Q: The target is a C-type lysozyme inhibitor domain-containing protein from Symbiopectobacterium, possibly a single domain of it: MNYRAVIPLALLLLLTAGCSAPQGMNCQGEVKTLPGHPIGMTSAIIIDNTVAFSVLMPKQRIESGLLHSVDSSRYVPWAVTKEGYLAQRLSGNRFCIINPEKNEYTIYQCQ

The starting design is a 72-residue minibinder: NFIELLERIAKIAIRIALRRFRKIKKENGEEDEEESEELLEKLFISAFYAALRAARKKKAKGEEEEEEEEED

This is the structural model for those sequences.
């Protein structure tokens, strides 16, 4: 093993030492009004296991709950959260949270 | 309750968005997949907002009618 391979191995060991630590994606979200006017940008960590996802922010955690992988229509999986948000899993790296009370939505793009 | 209302609105918006998406796809032919995903989500947000506004208008109208009945 040369010197370069040691660094990747040590990094891997560090991750496994965390054991059962959730693996999250770093995501950037553009916040817009429901008519589509940009408001600003935000960021979050999103943990996705395909049937549900979590949006982690410094002061808030949103859990989608079990997504409706609804009928064969091929629409995106979605759920209404307990806070009254609409959560959508657009893809493995794109997620949407709609806040109907504020007439706002955020589409998160993840790395 | 409010969560049940949101679920109904979402289901309606899904149906409307998919119908409009299929119509546009037929008229314009095949599109890039990335543009298709953006179009479908745009159609959903638009349909969801319209349905949400309609639900709010119906609630406001119901409250207004109740007030008139009490005065009469």
């Amino acid at each position: 093993m040369n010197y370069r391979a040691v660094i990747p191995l040590a990094l891997l060991l560090l991750l496994t030492a965390g054991c059962s630590a959730p693996q999250g994606m770093n995501c950037q979200g553009e916040v817009k009004t429901l008519p589509g006017h940009p408001i600003g940008m935000t960021s979050a960590i999103i943990i996705d296991n395909t049937v549900a996802f979590s949006v982690l922010m410094p002061k808030q955690r949103i859990e989608s709950g079990l997504l409706h992988s609804v009928d064969s229509s091929r629409y995106v999986p979605w759920a209404v959260t307990k806070e009254g948000y609409l959560a959508q899993r657009l893809s493995g790296n794109r997620f949407c949270i709609i806040n109907p009370e504020k007439n706002e939505y955020t589409i998160y793009q993840c790395q | 309750n409010f969560i049940e209302l949101l679920e109904r609105i979402a289901k309606i918006a899904i149906r409307i968005a998919l119908r409009r998406f299929r119509k546009i796809k037929k008229e314009n032919g095949e599109e890039d997949e990335e543009e298709s995903e953006e179009l479908l989500e745009k159609l959903f947000i638009s349909a969801f907002y319209a349905a949400l506004r309609a639900a709010r208008k119906k609630k406001a109208k119901g409250e207004e009618e109740e007030e008139e009945e009490e005065e009469d």

Where do they meet?

A: Two binder helices lie across the target's strands and adjoining loops. Helix 1 covers target Tyr75, Trp78 and Val80. Helix 2 sets Phe44, Ile45 and Phe48 against a hydrophobic patch around target Leu86 and Ile98, flanked by target Arg94 on one side and Leu34, Pro35 and Pro100 on the other. However plausible, all these structures and binding effects are computed, not measured.

Q: What does p.Glu37Asp do to the binder in the first round?

A: Glu37, in helix 2, forms a salt bridge with target Arg94. Predicted affinity is about the same after the mutation. The shorter Asp37 makes no stable contact, suggesting that the bridge contributes little. The starting design remains the parent, the running best on which each round builds.

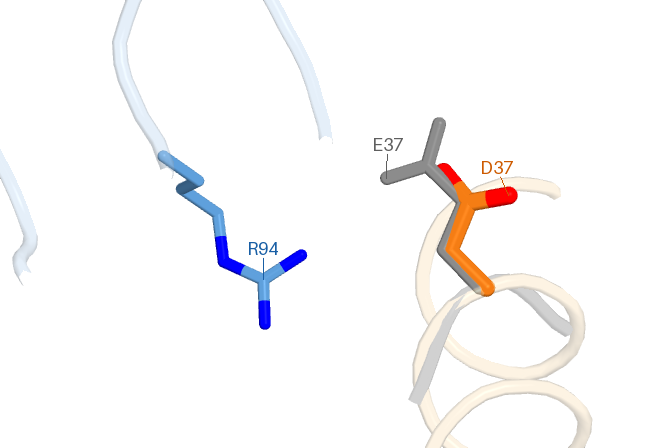
The p.Glu37Asp mutation beside target Arg94, with the old side chain gray, the new one orange and target residues blue. Throughout, dashed lines are the polar contacts of just the one model drawn; the text goes by what most predictions agree on, which may be fewer bonds.

Q: How about p.Glu7Asp with p.Lys11Arg?

A: In helix 1, Glu7 rests against target Val80 and Lys11 against target Trp78. The pair is far inferior by the score. Asp7 hydrogen-bonds to Trp78 instead, Arg11 stays on that ring, and binder Ile3 loses target Lys82. Reduced packing may be the cost, though neither mutation is isolated.

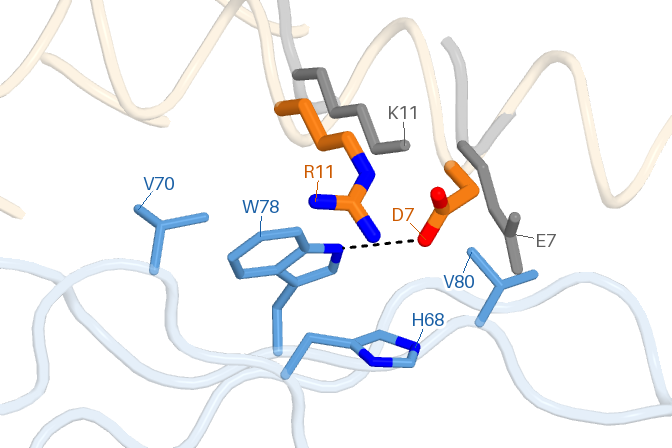
The p.Glu7Asp and p.Lys11Arg mutations with target His68, Val70, Trp78 and Val80.

Q: What happens with p.Glu38Arg?

A: Glu38, in helix 2, has no lasting contact with the target. The variant outperforms the parent in silico and takes its place. Arg38 lies against target Arg94 although both are positive. Arginines can stack their flat guanidinium groups, which may offset the repulsion here.

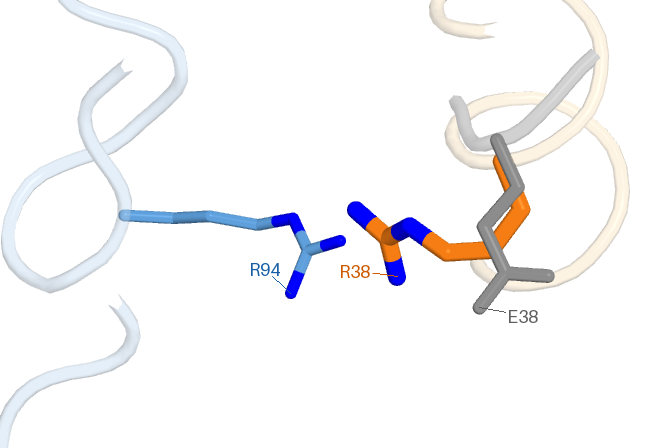
The p.Glu38Arg mutation with target Arg94.

Q: And p.Glu7Ala together with p.Leu40Phe?

A: In this parent, Glu7 touches target Trp78 and Val80, while Leu40 in helix 2 meets target Tyr75. The result is expected to be a much weaker binder. Ala7 keeps only Trp78, and Phe40 contacts target Val76 in place of Tyr75. Either lost contact could be responsible.

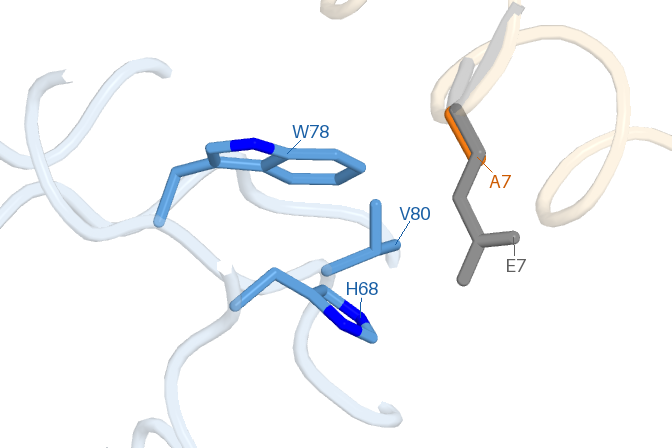
The p.Glu7Ala mutation near target His68, Trp78 and Val80.

Q: What about p.Arg38Gln, at the residue lying against target Arg94?

A: Predicted affinity is far lower. Gln38 finds no regular partner, and binder Ile45 loses target Leu34. Arginine's advantage therefore seems to come from its reach or charge, beyond simply removing the original glutamate.

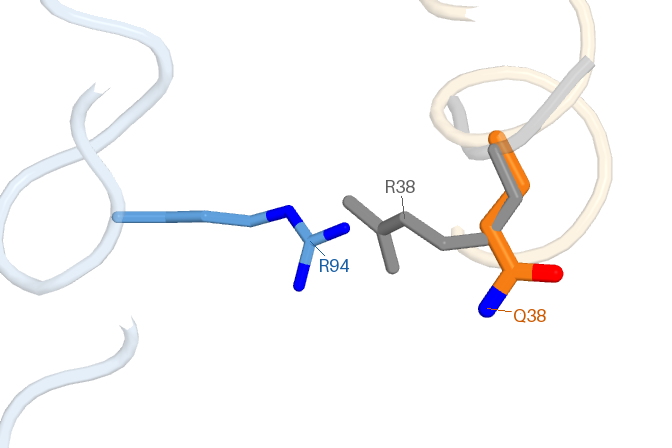
The p.Arg38Gln mutation with target Arg94.

Q: How do p.Ile3Leu and p.Arg56Leu fare together?

A: Ile3, early in helix 1, touches target Val80. Arg56, in helix 2, hydrogen-bonds to target Asn103 and the backbone of target Pro100. This variant is much less likely to bind, by the model. It cannot be placed reliably, so its contacts are unknown. Leucine's side chain cannot make those hydrogen bonds, a plausible cause, but position 3 may contribute.

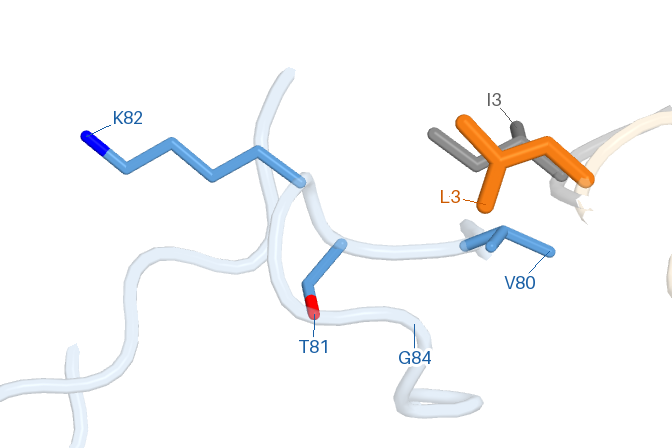
The p.Ile3Leu mutation, overlaid on the parent's pose, with target Val80, Thr81, Lys82 and Gly84.

Q: What does p.Glu37Tyr do?

A: In the current parent, Glu37 no longer holds a steady target contact. Tyrosine nevertheless underperforms badly in silico, and no trustworthy binding arrangement emerges. Lost contacts cannot explain this; perhaps the ring is too bulky for this edge of the interface.

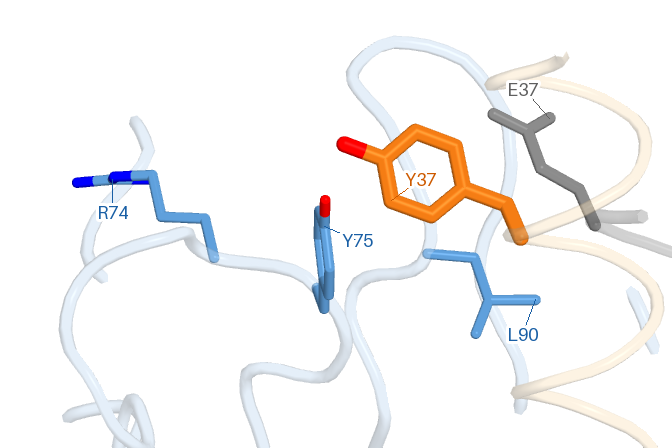
The p.Glu37Tyr mutation near target Arg74, Tyr75 and Leu90.

Q: And p.Ala10Leu, in helix 1?

A: Ala10 nestles against target Trp78 and Leu86. With leucine, the design is far inferior by the score, and its position on the target is uncertain. A methyl group probably fills the available space, so a larger side chain would push the helix away.

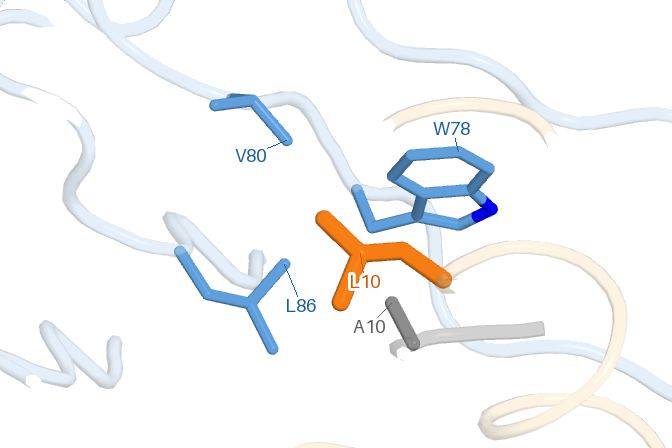
The p.Ala10Leu mutation among target Trp78, Val80 and Leu86.

Q: What comes of combining p.Glu7Arg and p.Tyr49Phe?

A: Glu7 lies on target Trp78 and Val80, and Tyr49, in helix 2, on the target loop residues Leu34 and Pro35. Predicted affinity is lower. Arg7 keeps both partners, while Phe49 leaves Pro35 and touches target Leu34, Ile98 and Asn103. Binder Ile45 also loses Leu34. The tyrosine hydroxyl may help orient the ring, but the charge reversal at position 7 could matter too.

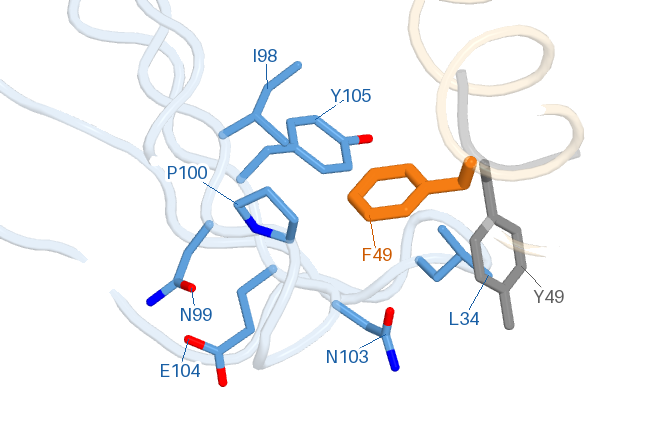
The p.Tyr49Phe mutation with target residues including Leu34, Ile98 and Asn103.

Q: How about p.Leu40Asp with p.Arg56Glu?

A: Leu40 contacts target Tyr75, and Arg56 bonds to target Pro100 and Asn103. A far weaker binder is expected, with no dependable pose. Aspartate puts a charge where a hydrophobic group meets a ring, and glutamate cannot donate a hydrogen bond to a backbone carbonyl. Either could account for the drop.

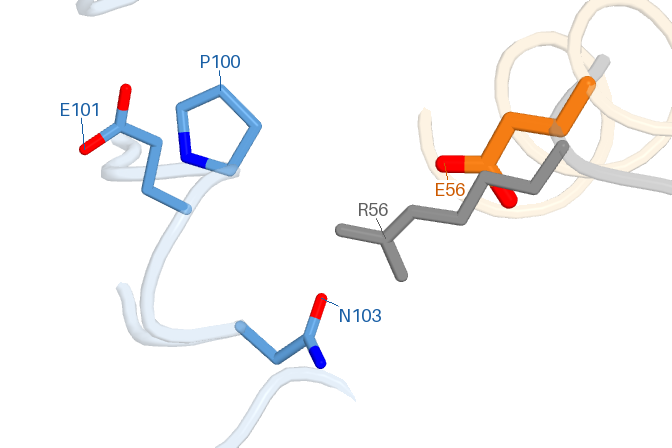
The p.Arg56Glu mutation near target Pro100, Glu101 and Asn103.

Q: And p.Lys11Gln plus p.Leu52Met?

A: Lys11 lies along target Trp78, and Leu52, in helix 2, sits on target Pro100. The pair underperforms by a wide margin in silico. Gln11 still meets Trp78, whereas Met52 only grazes Pro100. Looser packing on the proline, or losing a positive charge beside the tryptophan ring, might explain it.

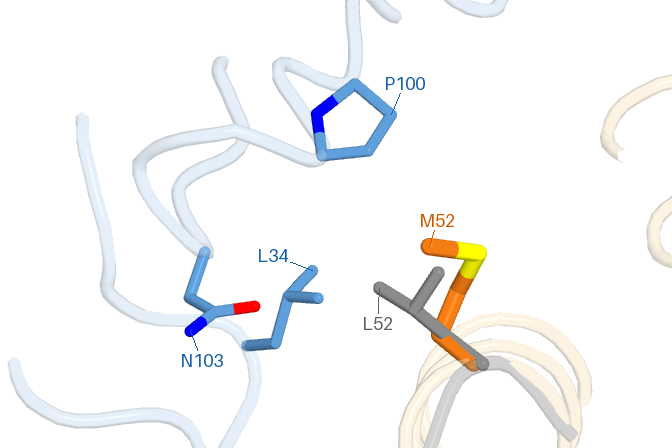
The p.Leu52Met mutation with target Leu34, Pro100 and Asn103.

Q: What follows from p.Ala10Gly with p.Arg56His?

A: Ala10 touches target Trp78 and Leu86, while Arg56 reaches target Pro100 and Asn103. By the model, binding is much less likely, and the complex has no well-defined arrangement. Glycine removes a packing methyl and tends to loosen helices, and histidine is shorter than arginine. Both may hurt, but their effects cannot be separated.

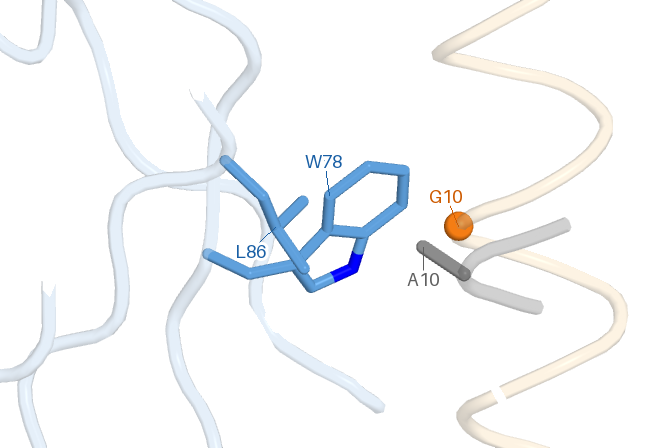
The p.Ala10Gly mutation with target Trp78 and Leu86.

Q: Given those hydrogen bonds to target Pro100 and Asn103, what does p.Arg56Tyr do alone?

A: It is inferior by the score. Tyr56 makes no persistent contact, although binder Leu18 picks up target Ser73 elsewhere. As a single mutation, this gives more direct support to the idea that arginine's hydrogen bonds matter.

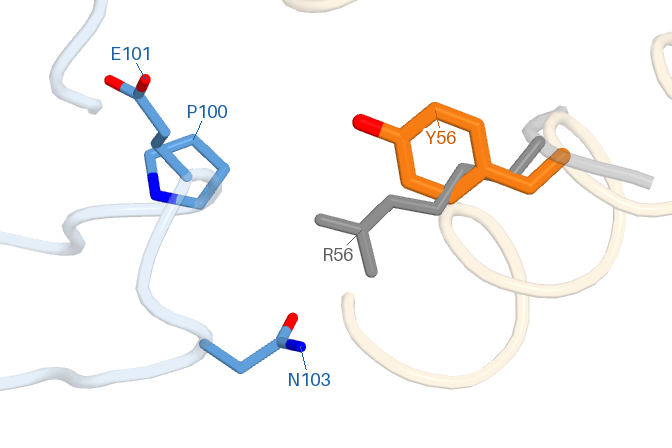
The p.Arg56Tyr mutation near target Pro100, Glu101 and Asn103.

Q: Binder Tyr49 covers target Leu34 and Pro35. What about p.Tyr49Glu?

A: Predicted affinity is much lower, and the binder has no convincing placement. Those two nonpolar loop residues probably need a broad ring against them, which a charged carboxylate cannot replace.

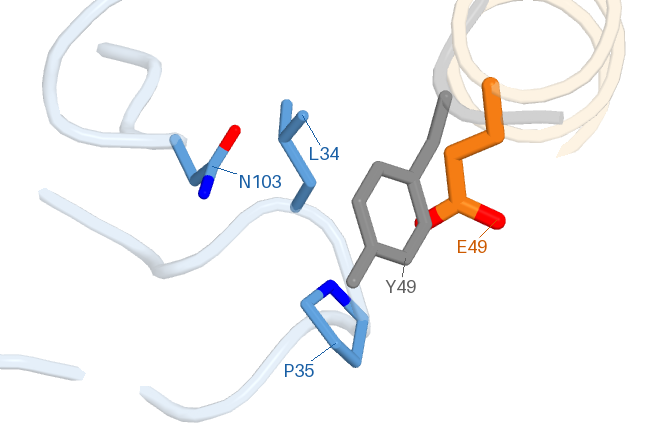
The p.Tyr49Glu mutation with target Leu34, Pro35 and Asn103.

Q: And p.Glu37Phe, where the parent's glutamate has no regular partner?

A: The variant is expected to bind far more weakly, and its pose is unresolved. With aspartate tolerated in the starting design and both aromatics disfavored in this parent, bulk or loss of the negative charge may be the trouble. The contacts do not settle which.

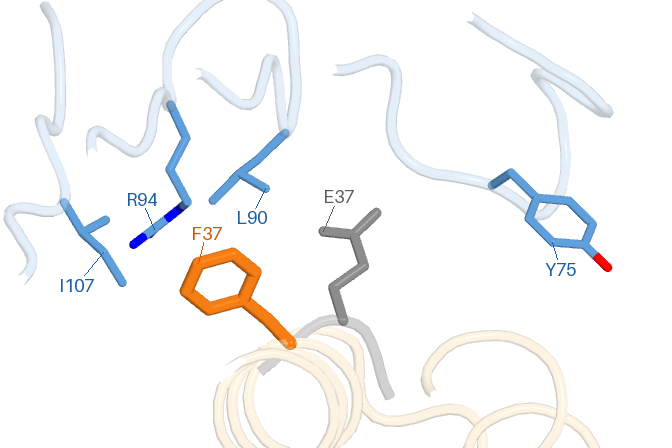
The p.Glu37Phe mutation near target Tyr75, Leu90, Arg94 and Ile107.

Q: How do p.Ile3Lys and p.Glu31Met fare together?

A: Ile3 touches target Val80, and Glu31, in a binder loop, has no stable target contact. This variant is superior by the score and becomes the parent, carrying Arg38 along. Lys3 still rests on Val80, presumably through its hydrocarbon stem, and Met31 does not engage the target. The contacts leave the gain unexplained, and neither mutation can take sole credit.

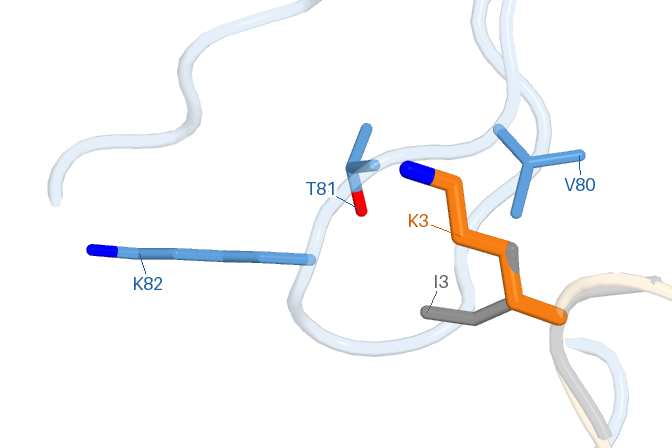
The p.Ile3Lys mutation with target Val80, Thr81 and Lys82.

Q: What does p.Phe2Tyr do?

A: Phe2, at the start of helix 1, only brushes target Gly84. The variant is level with the parent in silico and is not kept. Tyr2 lightly touches target Gly84, Pro100 and Glu101, and binder Phe48 gains Pro100. These additions seem too marginal to matter.

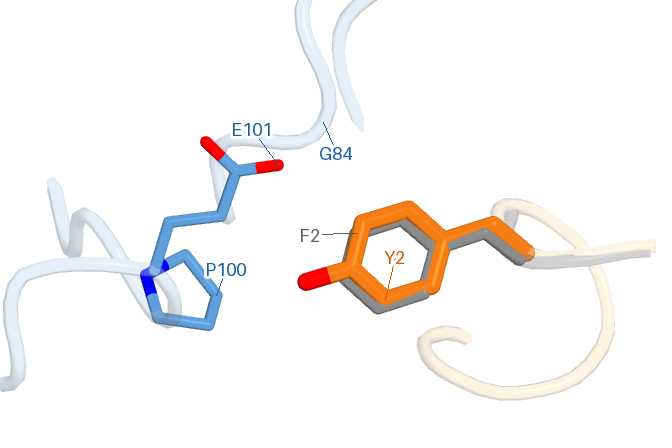
The p.Phe2Tyr mutation near target Gly84, Pro100 and Glu101.

Q: What about p.Tyr49Trp, over target Leu34 and Pro35?

A: Predicted affinity is essentially unchanged, so Tyr49 stays. Trp49 retains both loop contacts and adds target Asn103. Covering Leu34 and Pro35 appears to count for more than extra ring area.

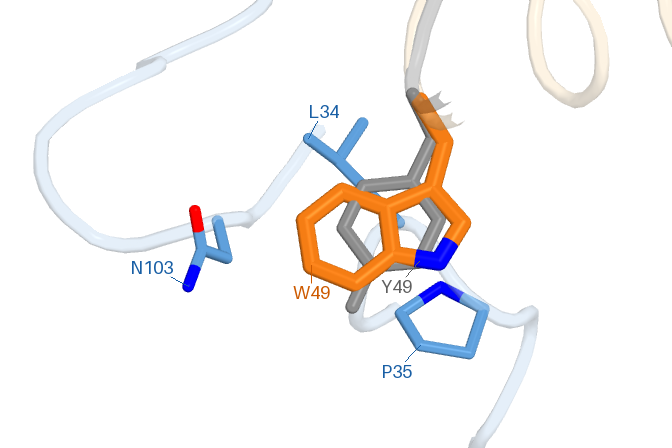
The p.Tyr49Trp mutation with target Leu34, Pro35 and Asn103.

Q: And p.Lys3Ile combined with p.Arg38His?

A: Lys3 meets target Val80, and Arg38 lies against target Arg94. The combination is far less likely to bind, by the model. Ile3 keeps Val80 and His38 hydrogen-bonds to Arg94, while binder Glu41 trades its packing against target Leu90 and Arg94 for target Ile107. That rearrangement may be costly, in line with the glutamine result at position 38, but reverting position 3 could also contribute.

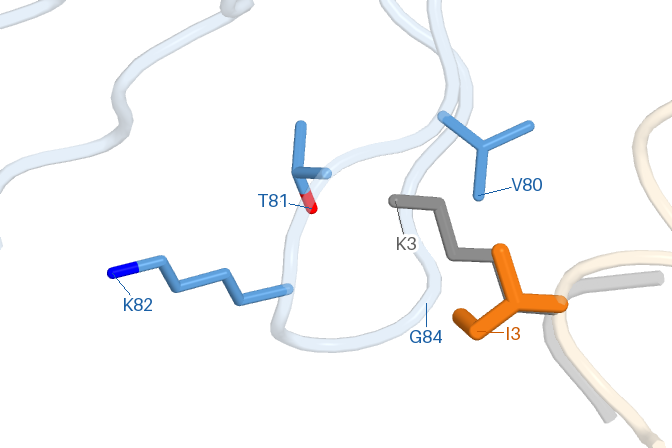
The p.Lys3Ile mutation with target Val80, Thr81, Lys82 and Gly84.

Q: Which design comes out best overall?

A: The one carrying p.Ile3Lys, p.Glu31Met and p.Glu38Arg. It is far superior to the start by the score, and its interface is predicted with confidence.

Its sequence is: NFKELLERIAKIAIRIALRRFRKIKKENGEMDEEESERLLEKLFISAFYAALRAARKKKAKGEEEEEEEEED

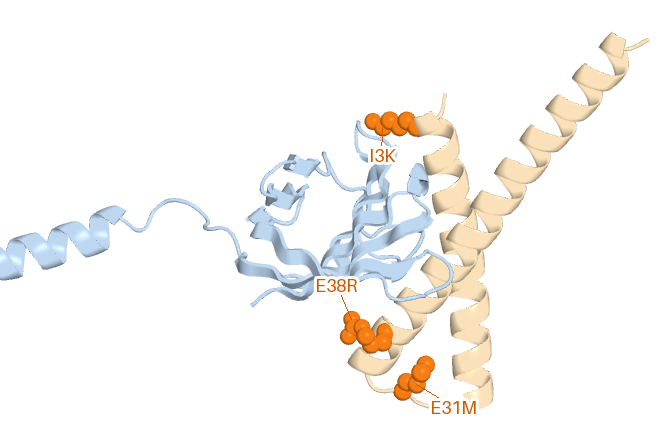
The whole final complex, with the target pale blue, the binder pale orange and side chains that differ from the start as orange spheres.

Q: What does this target want from a binder?

A: The predictions favor two helices fitted closely to a largely hydrophobic surface. Binder Phe44, Ile45 and Phe48 cover the patch around target Leu86 and Ile98, with binder Leu6 and Ile14 alongside, though no round tests these positions. On helix 1, the preference is for a small alanine at 10 and apparently for long side chains at 7 and 11 around target Trp78 and Val80. Binder Lys3 and Met31 are favored as a pair.

On helix 2, the predictions favor arginine at 38 against target Arg94, which also forms a salt bridge with binder Glu41. They favor tyrosine or tryptophan at 49 over target Leu34 and Pro35, and arginine at 56 to hydrogen-bond with target Asn103 and the Pro100 backbone. Leucines at 40 and 52 look worth keeping, although that evidence comes from paired mutations.

The changes to avoid, by the model, are added bulk at 10, aromatic rings at 37, an acid at 49, and the tested replacements for arginine at 38 or 56.